Sequential mutants of a two-helix minibinder against an IS110 family transposase from Neisseria

Target, IS110 family transposase (possibly one domain of the full protein): MYLGIDVSKLTIDCCLIADDQNHQKKFQNNKGGFEQLIKWLQSHKVSDKLHCVCEATGTYYEALAEYLYSRYTITVENPRKIKGYAIAELQRSKTDTQDAKLIAQYCQDRKHKLKAWQPPAKEQKQLQEIARYLDYLKQQRATEKAKQHEAPDYIKSHIQTTISNLTAQIQTVKKQLLQFYKDNPSYNDLRKRLKTITGIGEQATAVLLSTYKRHEFKN

Starting binder, 67 residues: PSREENEEFMRVLKIALRYLLRRLRELEEKARRGEATEKDYEEMVVVTYQIIRVIREMRRLARALRQ

This is the structural model for those sequences.
């Protein structure tokens, strides 16, 4: 039995392949939707040997993958590999339902080559969240700066206040990032080496290190 | 740095290279669709330079690991 999942911000489109039959259903991309997904899988008598696949597109897959990790084998696959598979099978994406079917077929055909996904270590997750929030704040500040350029004078002071508040929050999160490196010397050592590469600064370093799976052996 | 530290850093550099190549491809595709801003083109230049520097560091580290 194989499950393909096409993940979006608000929904997950699922295709279950069982006994050469395709079963398709859409759920919400939240805990309630995940609970309904499990009930739906149980109604099809799915065992704990189910292999699930979803694409690593953005961050929308993370809650789903963590929910399924404790129950089934899940692979979070590179979208380009699934696109390459689709081209080789002469298939064309037409709807999200067809995309979920394609992902399920990919799982069935590639099962022996797929790696089981595991959630990141505690420290890696912490770095990911800090780096993501810092990026979020910087993007919001850039949006406000763009608004200020075209804003009428009676609005500009409100926009400037928002920019100042965002700048203060950015500095606070930057201090949190530096504290993370102090608390995690092995990450700090990698950070220092990465920063010697011209053009790679603190933001790029945090993003890059947040994707690196660092296995904790023991302290 | 120890051999083990260099081996770990090589793994980090490979991840960095893969990330930067993906980012460059995304920017190039945006440009092909006519959706790229001037900031996007500036980022393409920066990312290309970062790729070159990462590759040079990987070469240096590979030489050190052969000892």

Transposases of this family move insertion sequences from one DNA site to another. Every structure and every binding outcome described here was computed, and none was measured in an experiment.

The modelled site on the target combined helical residues (L190, R193, L194, V207, L208) with loop residues (I197, T198, G199, Y212, R214). It was largely hydrophobic, with arginines at R193 and R214 and an exposed loop backbone at G199. In the starting design, binder helix 1 supplied most of the contacts. N6 hydrogen-bonded to target R193, and F9 packed against R193 and L194. V12 sat among L190, L194 and Y212, while I15 lay against Y212. A16 and Y19 covered L208, and Y19 also reached V207. Binder E8 formed a salt bridge with target R214 and a hydrogen bond to Y212. From binder helix 2, Y49 lay against T198, Q50 hydrogen-bonded to the backbone of G199, and E57 rested on I197. Each mutant below was built on the running best at that point, and the starting design was the first to hold that place.

1. The first mutant carried K39R + R53H, both in binder helix 2. Its predicted affinity rose, and it became the running best. K39 had made no steady contact with the target, whereas R39 packed against A142. R53 had only brushed I197 and T198, and H53 settled firmly against T198. A compact, partly aromatic side chain may suit this loop better than a long charged one, but the two mutations were not separated.

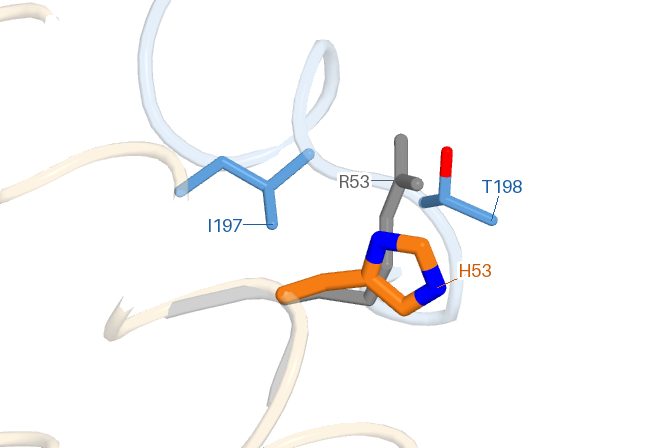
Close-up of R53H beside target residues I197 and T198, with the old binder laid onto the new pose; the old side chain is gray, the new one orange and the target's residues blue. Each close-up shows one of several predicted models, with close polar atoms joined by dashes; the description keeps to bonds found in a majority of the models.

2. The next mutant combined E42A + E57R, again in helix 2. Predicted affinity rose once more, and both mutations were carried forward. Position 42 touched nothing on the target before or after the change. At position 57, the glutamate had packed against I197; the arginine kept that contact and added a hydrogen bond to T196, although it also placed a positive charge near target R193. The contacts therefore pointed both ways at position 57 and did not fully explain the rise.

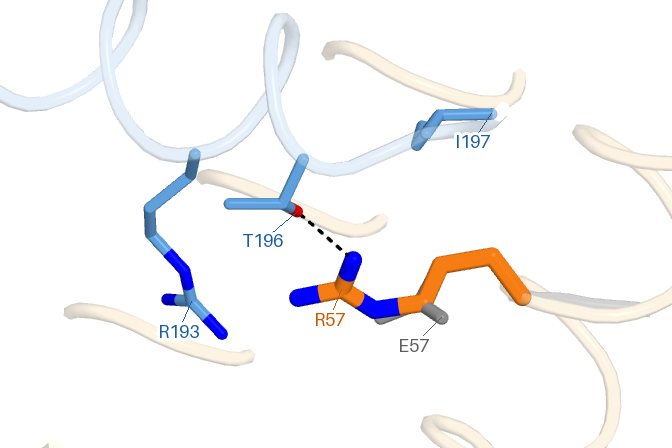
Close-up of E57R with target residues R193, T196 and I197, the old binder laid onto the new pose.

3. N6F + I15L altered two positions in helix 1. Predicted affinity fell sharply, and the running best was unchanged. N6 had hydrogen-bonded to target R193; F6 only grazed that arginine, and the neighbouring P1 lost its packing there too. L15 kept the contacts of I15 with T211 and Y212. The likeliest reason was the loss of a polar partner for R193, since phenylalanine has no side-chain group able to hydrogen-bond in that way.

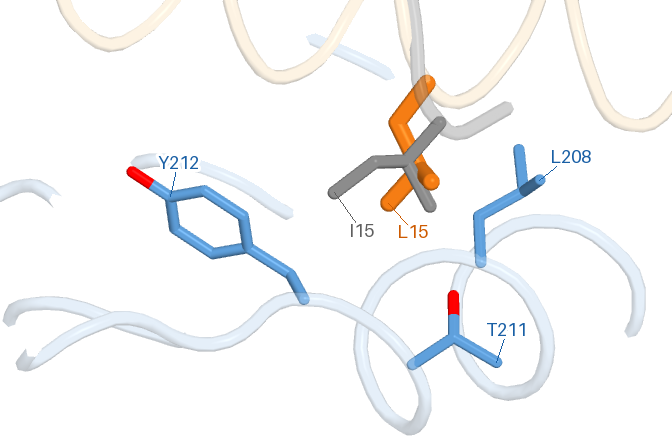
Close-up of I15L with target residues L208, T211 and Y212.

4. Y19F + L20E changed adjacent residues further along helix 1. The mutant suffered a large fall in predicted affinity and was not kept. F19 still packed against V207 and L208, as Y19 had. L20 had touched L208 lightly, and E20 made no steady contact. An acidic group beside hydrophobic L208 was a plausible cause, but the loss of the tyrosine hydroxyl could not be excluded.

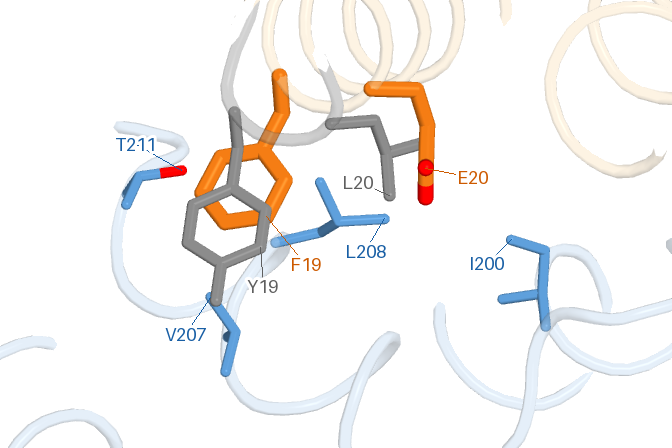
Close-up of Y19F and L20E with target residues I200, V207, L208 and T211.

5. P1Y + R11W placed an aromatic side chain at each of two positions near the start of the binder. Predicted affinity was essentially unchanged, so the running best stood. Y1 packed against R193 just as P1 had. R11 had made only slight contact with Y212, while W11 packed against both Y212 and F217, and binder E7 also came to rest on F217. The extra aromatic contact brought no predicted gain, and the contacts do not show why.

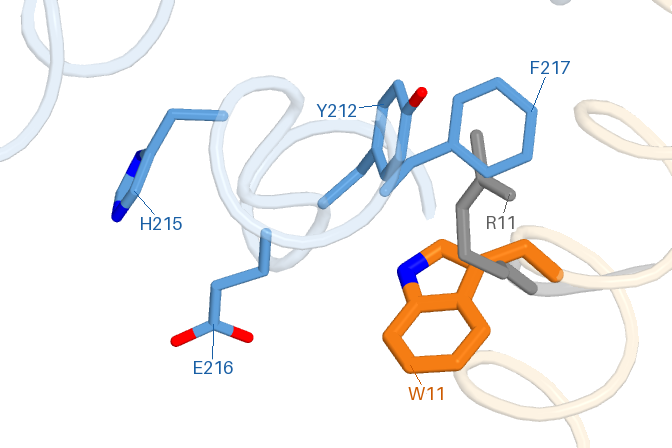
Close-up of R11W with target residues Y212, H215, E216 and F217.

6. F9M + R25Q paired a core contact with a peripheral one. Predicted affinity fell, though less steeply than in the worst mutants so far, and neither mutation was retained. M9 still packed against R193 and L194. Q25 exchanged a repulsive approach to target R80 for a hydrogen bond with it, the backbone of binder E5 hydrogen-bonded to R193, and Q50 gained contact with I200. Since the contacts had otherwise grown, the missing aromatic ring at position 9 was a reasonable suspect, though not an isolated one.

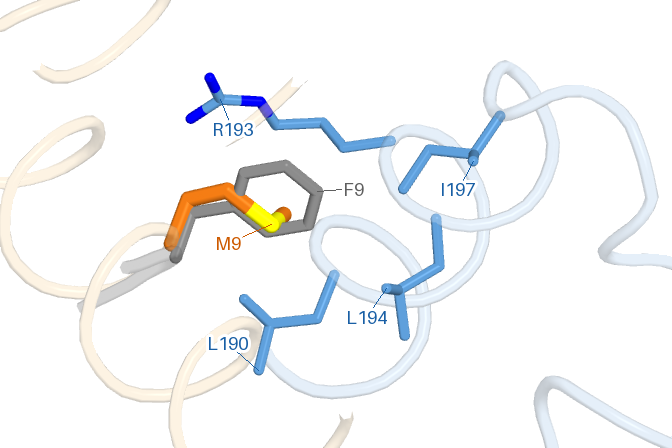
Close-up of F9M with target residues L190, R193, L194 and I197.

7. Q50R + H53I changed two helix 2 residues that faced the target loop. Predicted affinity dropped by a large margin, and the running best remained in place. Before the change, the Q50 side chain had hydrogen-bonded to the backbone of G199, and H53 had packed against T198. The model did not place the mutant reliably on the target, so its new contacts could not be read. Replacing a neutral amide with a longer, charged side chain probably disturbed the match to G199, but H53I may have contributed.

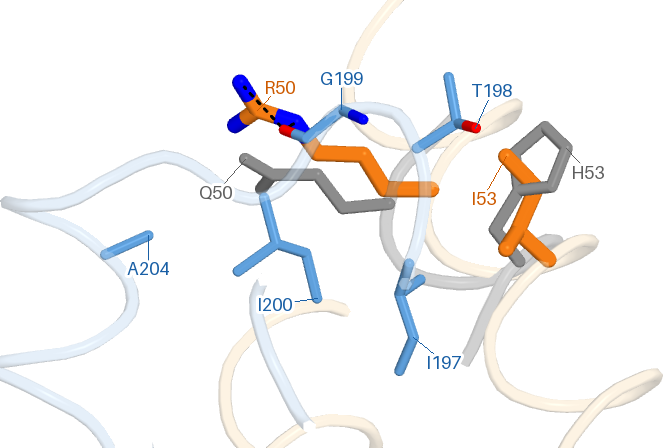
Close-up of Q50R and H53I with target residues I197, T198, G199, I200 and A204.

8. F9S + Y19V removed two aromatic rings from helix 1. The result was a steep fall in predicted affinity, and the mutant was set aside. F9 had covered R193 and L194, and Y19 had covered V207 and L208. No dependable placement was predicted for the mutant. Both replacements were much smaller, so lost hydrophobic coverage at two points was the simplest inference.

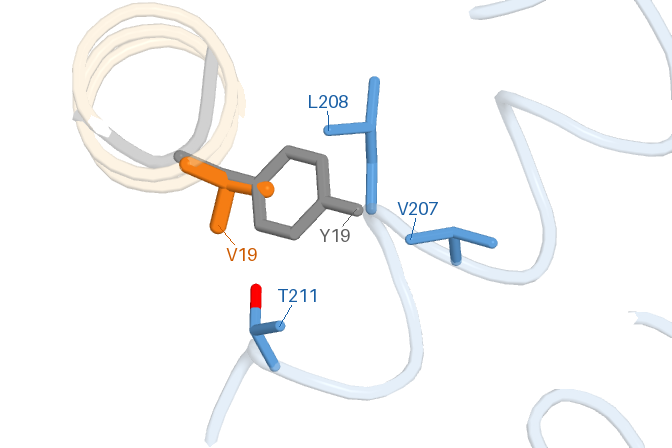
Close-up of Y19V with target residues V207, L208 and T211, the variant laid onto the earlier design's pose.

9. A16L + V54W enlarged one side chain on each helix. Predicted affinity fell far below that of the running best, which was kept. A16 had packed against L208, and V54 had lightly touched I197 and I200. The prediction gave no trustworthy position for the mutant, so the fate of these contacts was unknown. Crowding was a likely explanation, as both positions lay close to the target and received bulkier groups.

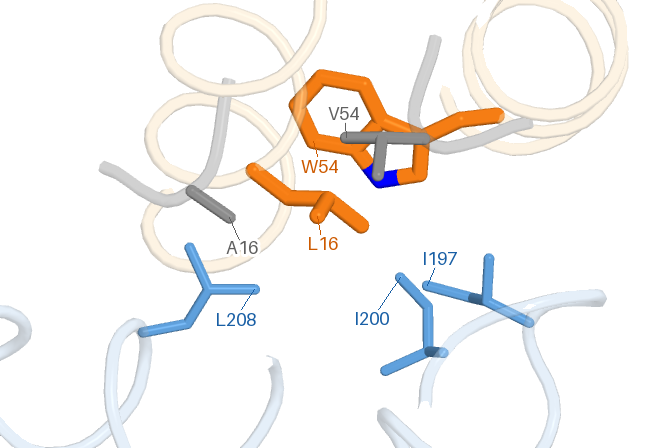
Close-up of A16L and V54W with target residues I197, I200 and L208.

10. H53N + R57A returned to two positions changed earlier. Predicted affinity held steady, and the running best was not replaced. N53 kept the packing against T198 and added a hydrogen bond to that residue's backbone. A57 still rested on I197 but gave up the hydrogen bond to T196, along with the unfavourable charge near R193. These gains and losses may have offset one another.

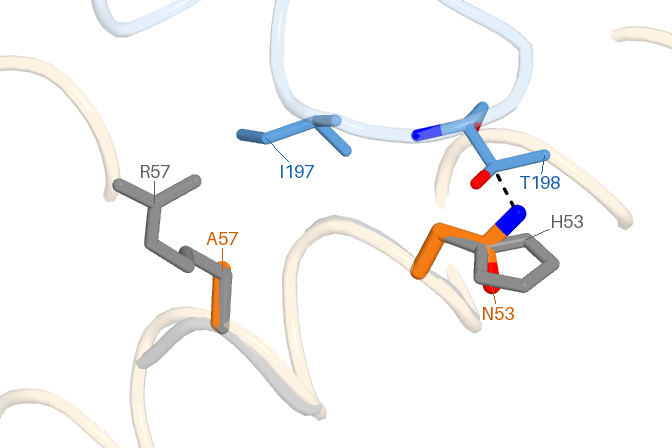
Close-up of H53N and R57A with target residues I197 and T198, the old binder laid onto the new pose.

11. P1E + R11Q altered the two positions previously tested with aromatic residues. There was again no appreciable change in predicted affinity, and neither mutation was adopted. E1 packed against R193, as P1 had. Q11 packed against F217, where R11 had made only slight contact with Y212. Both positions probably lay at the edge of the interface, where a change in side chain mattered little.

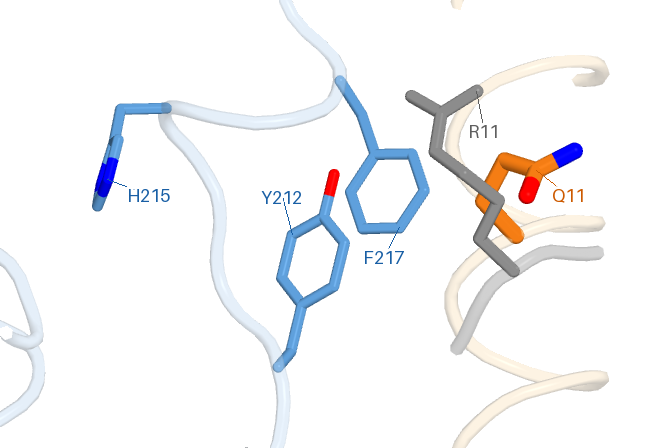
Close-up of R11Q with target residues Y212, H215 and F217.

12. I15S + Y49F made one helix 1 residue smaller and more polar and removed a hydroxyl from helix 2. Predicted affinity rose, and this mutant became the running best. S15 kept its packing against Y212 but lost T211, while R11 now packed against Y212. F49 retained the contacts of Y49 with T198 and G199. So small a rearrangement did not explain the rise or show which mutation was responsible.

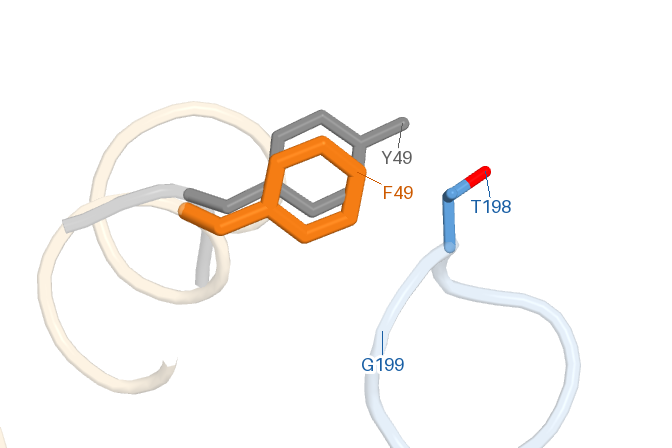
Close-up of Y49F with target residues T198 and G199.

13. F9M + L13I tested two hydrophobic replacements in helix 1. Predicted affinity fell heavily, and the running best was retained. F9 had packed against R193 and L194, and L13 had made slight contact with L194 and I197. The mutant had no reliable predicted placement. The loss of the aromatic ring at position 9 was again a plausible contributor, although L13I could have played a part.

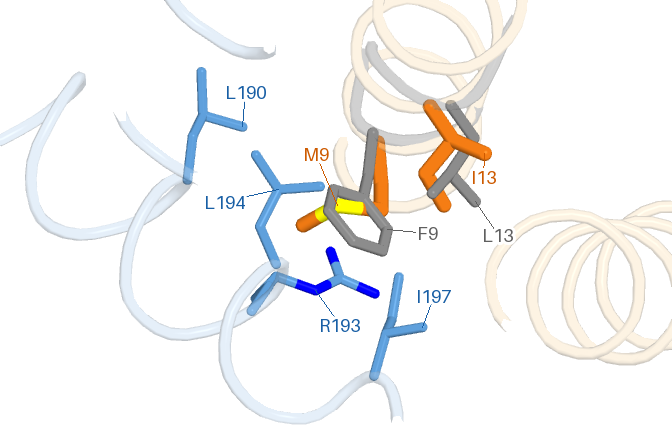
Close-up of F9M and L13I with target residues L190, R193, L194 and I197, the variant laid onto the earlier design's pose.

14. E5Q + N6I changed two neighbours near target R193. The mutant showed a large loss of predicted affinity and was not carried forward. E5 had touched R193 only slightly, whereas N6 had hydrogen-bonded to it. The model could not settle on a position for the mutant. Isoleucine cannot replace the asparagine's hydrogen bond, which was the likelier cause, but E5Q also removed a negative charge near the arginine.

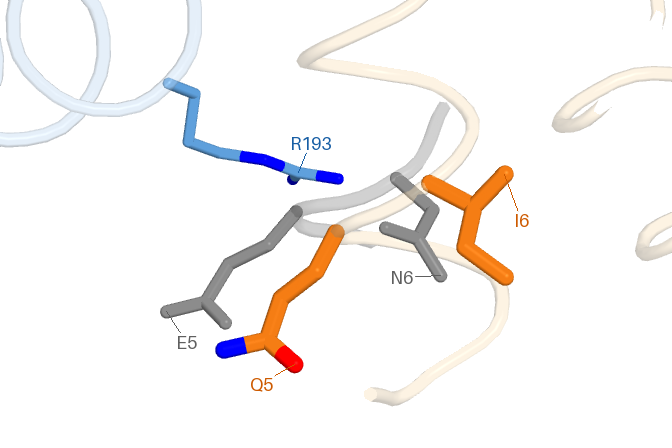
Close-up of E5Q and N6I with target residue R193, the variant laid onto the earlier design's pose.

15. R11Q + A16F joined a glutamine at position 11 to a large aromatic residue at position 16. Predicted affinity fell far short of the running best, which was kept. F16 packed against I200 as well as L208, and Q50 also reached I200. Elsewhere, E8 lost its hydrogen bond to Y212, S15 its packing against Y212, and Y19 its contact with T211. Q11 kept F217 but not Y212. The bulk of F16 probably displaced its neighbours, costing more than its own new contact supplied.

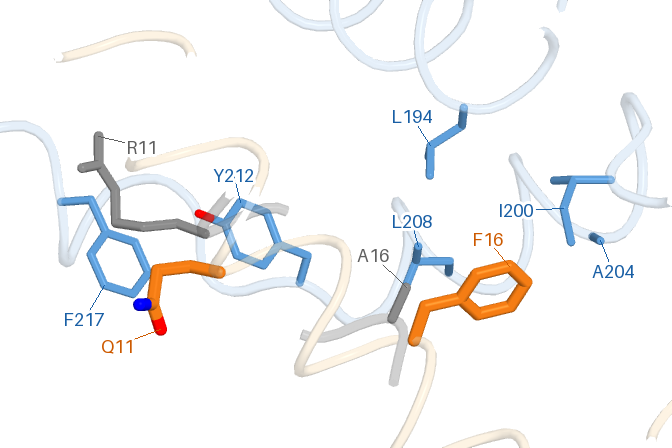
Close-up of R11Q and A16F with target residues L194, I200, A204, L208, Y212 and F217.

16. R11A + R57K shortened one arginine and replaced another with lysine. Predicted affinity stayed level with that of the running best, which was not displaced. A11 still packed against Y212 and F217. K57 kept I197 but lost the hydrogen bond to T196, while E8 gained packing against R214 and F217. The hydrogen bond from position 57 therefore appeared dispensable in this setting, unless the new E8 contacts compensated for it.

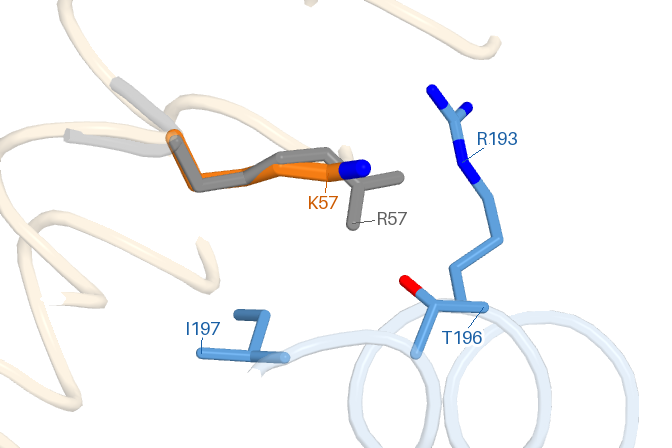
Close-up of R57K with target residues R193, T196 and I197.

The overall best was the I15S + Y49F mutant, which also carried K39R, R53H, E42A and E57R from the earlier steps. Its predicted affinity was far above that of the starting design, and its placement on the target was predicted with confidence.

Final binder: PSREENEEFMRVLKSALRYLLRRLRELEEKARRGEATERDYAEMVVVTFQIIHVIRRMRRLARALRQ

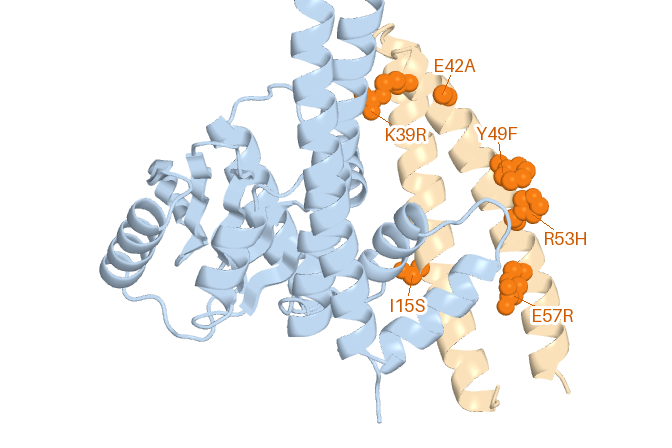
The whole final complex, with the target in pale blue, the binder in pale orange, and the side chains that differ from the starting design as orange spheres.

The predictions favored a binder whose first helix covered the hydrophobic surface with well-sized side chains. An aromatic residue was favored at position 9, against R193 and L194; every mutant with methionine or serine there lost predicted affinity. Tyrosine was the safest choice at position 19, against V207 and L208, although its replacements were always tested with a second mutation. Position 16, facing L208, appeared to need a small residue such as alanine, since both mutants with larger groups fell sharply. A hydrophobic residue was the prudent choice at position 20.

Polar contacts mattered at particular points. Asparagine at position 6 was favored for its hydrogen bond to R193, and both hydrophobic replacements accompanied large falls. Glutamine at position 50 suited the backbone of G199, whereas arginine there, tested with H53I, did not. E8 paired with R214 and Y212, and V12 filled the space between L190, L194 and Y212; neither was varied, so their importance is inferred from contacts alone.

Some positions allowed more freedom. Histidine or asparagine served at position 53, against T198. Arginine, lysine and alanine gave similar predictions at position 57, all resting on I197. Positions 1 and 11 tolerated varied side chains. Serine at position 15 and phenylalanine at position 49 were favored as a pair, with their separate effects unresolved. The predictions advised against adding bulk at position 16, removing the aromatic residue at position 9, or giving up the polar contact with R193 at position 6.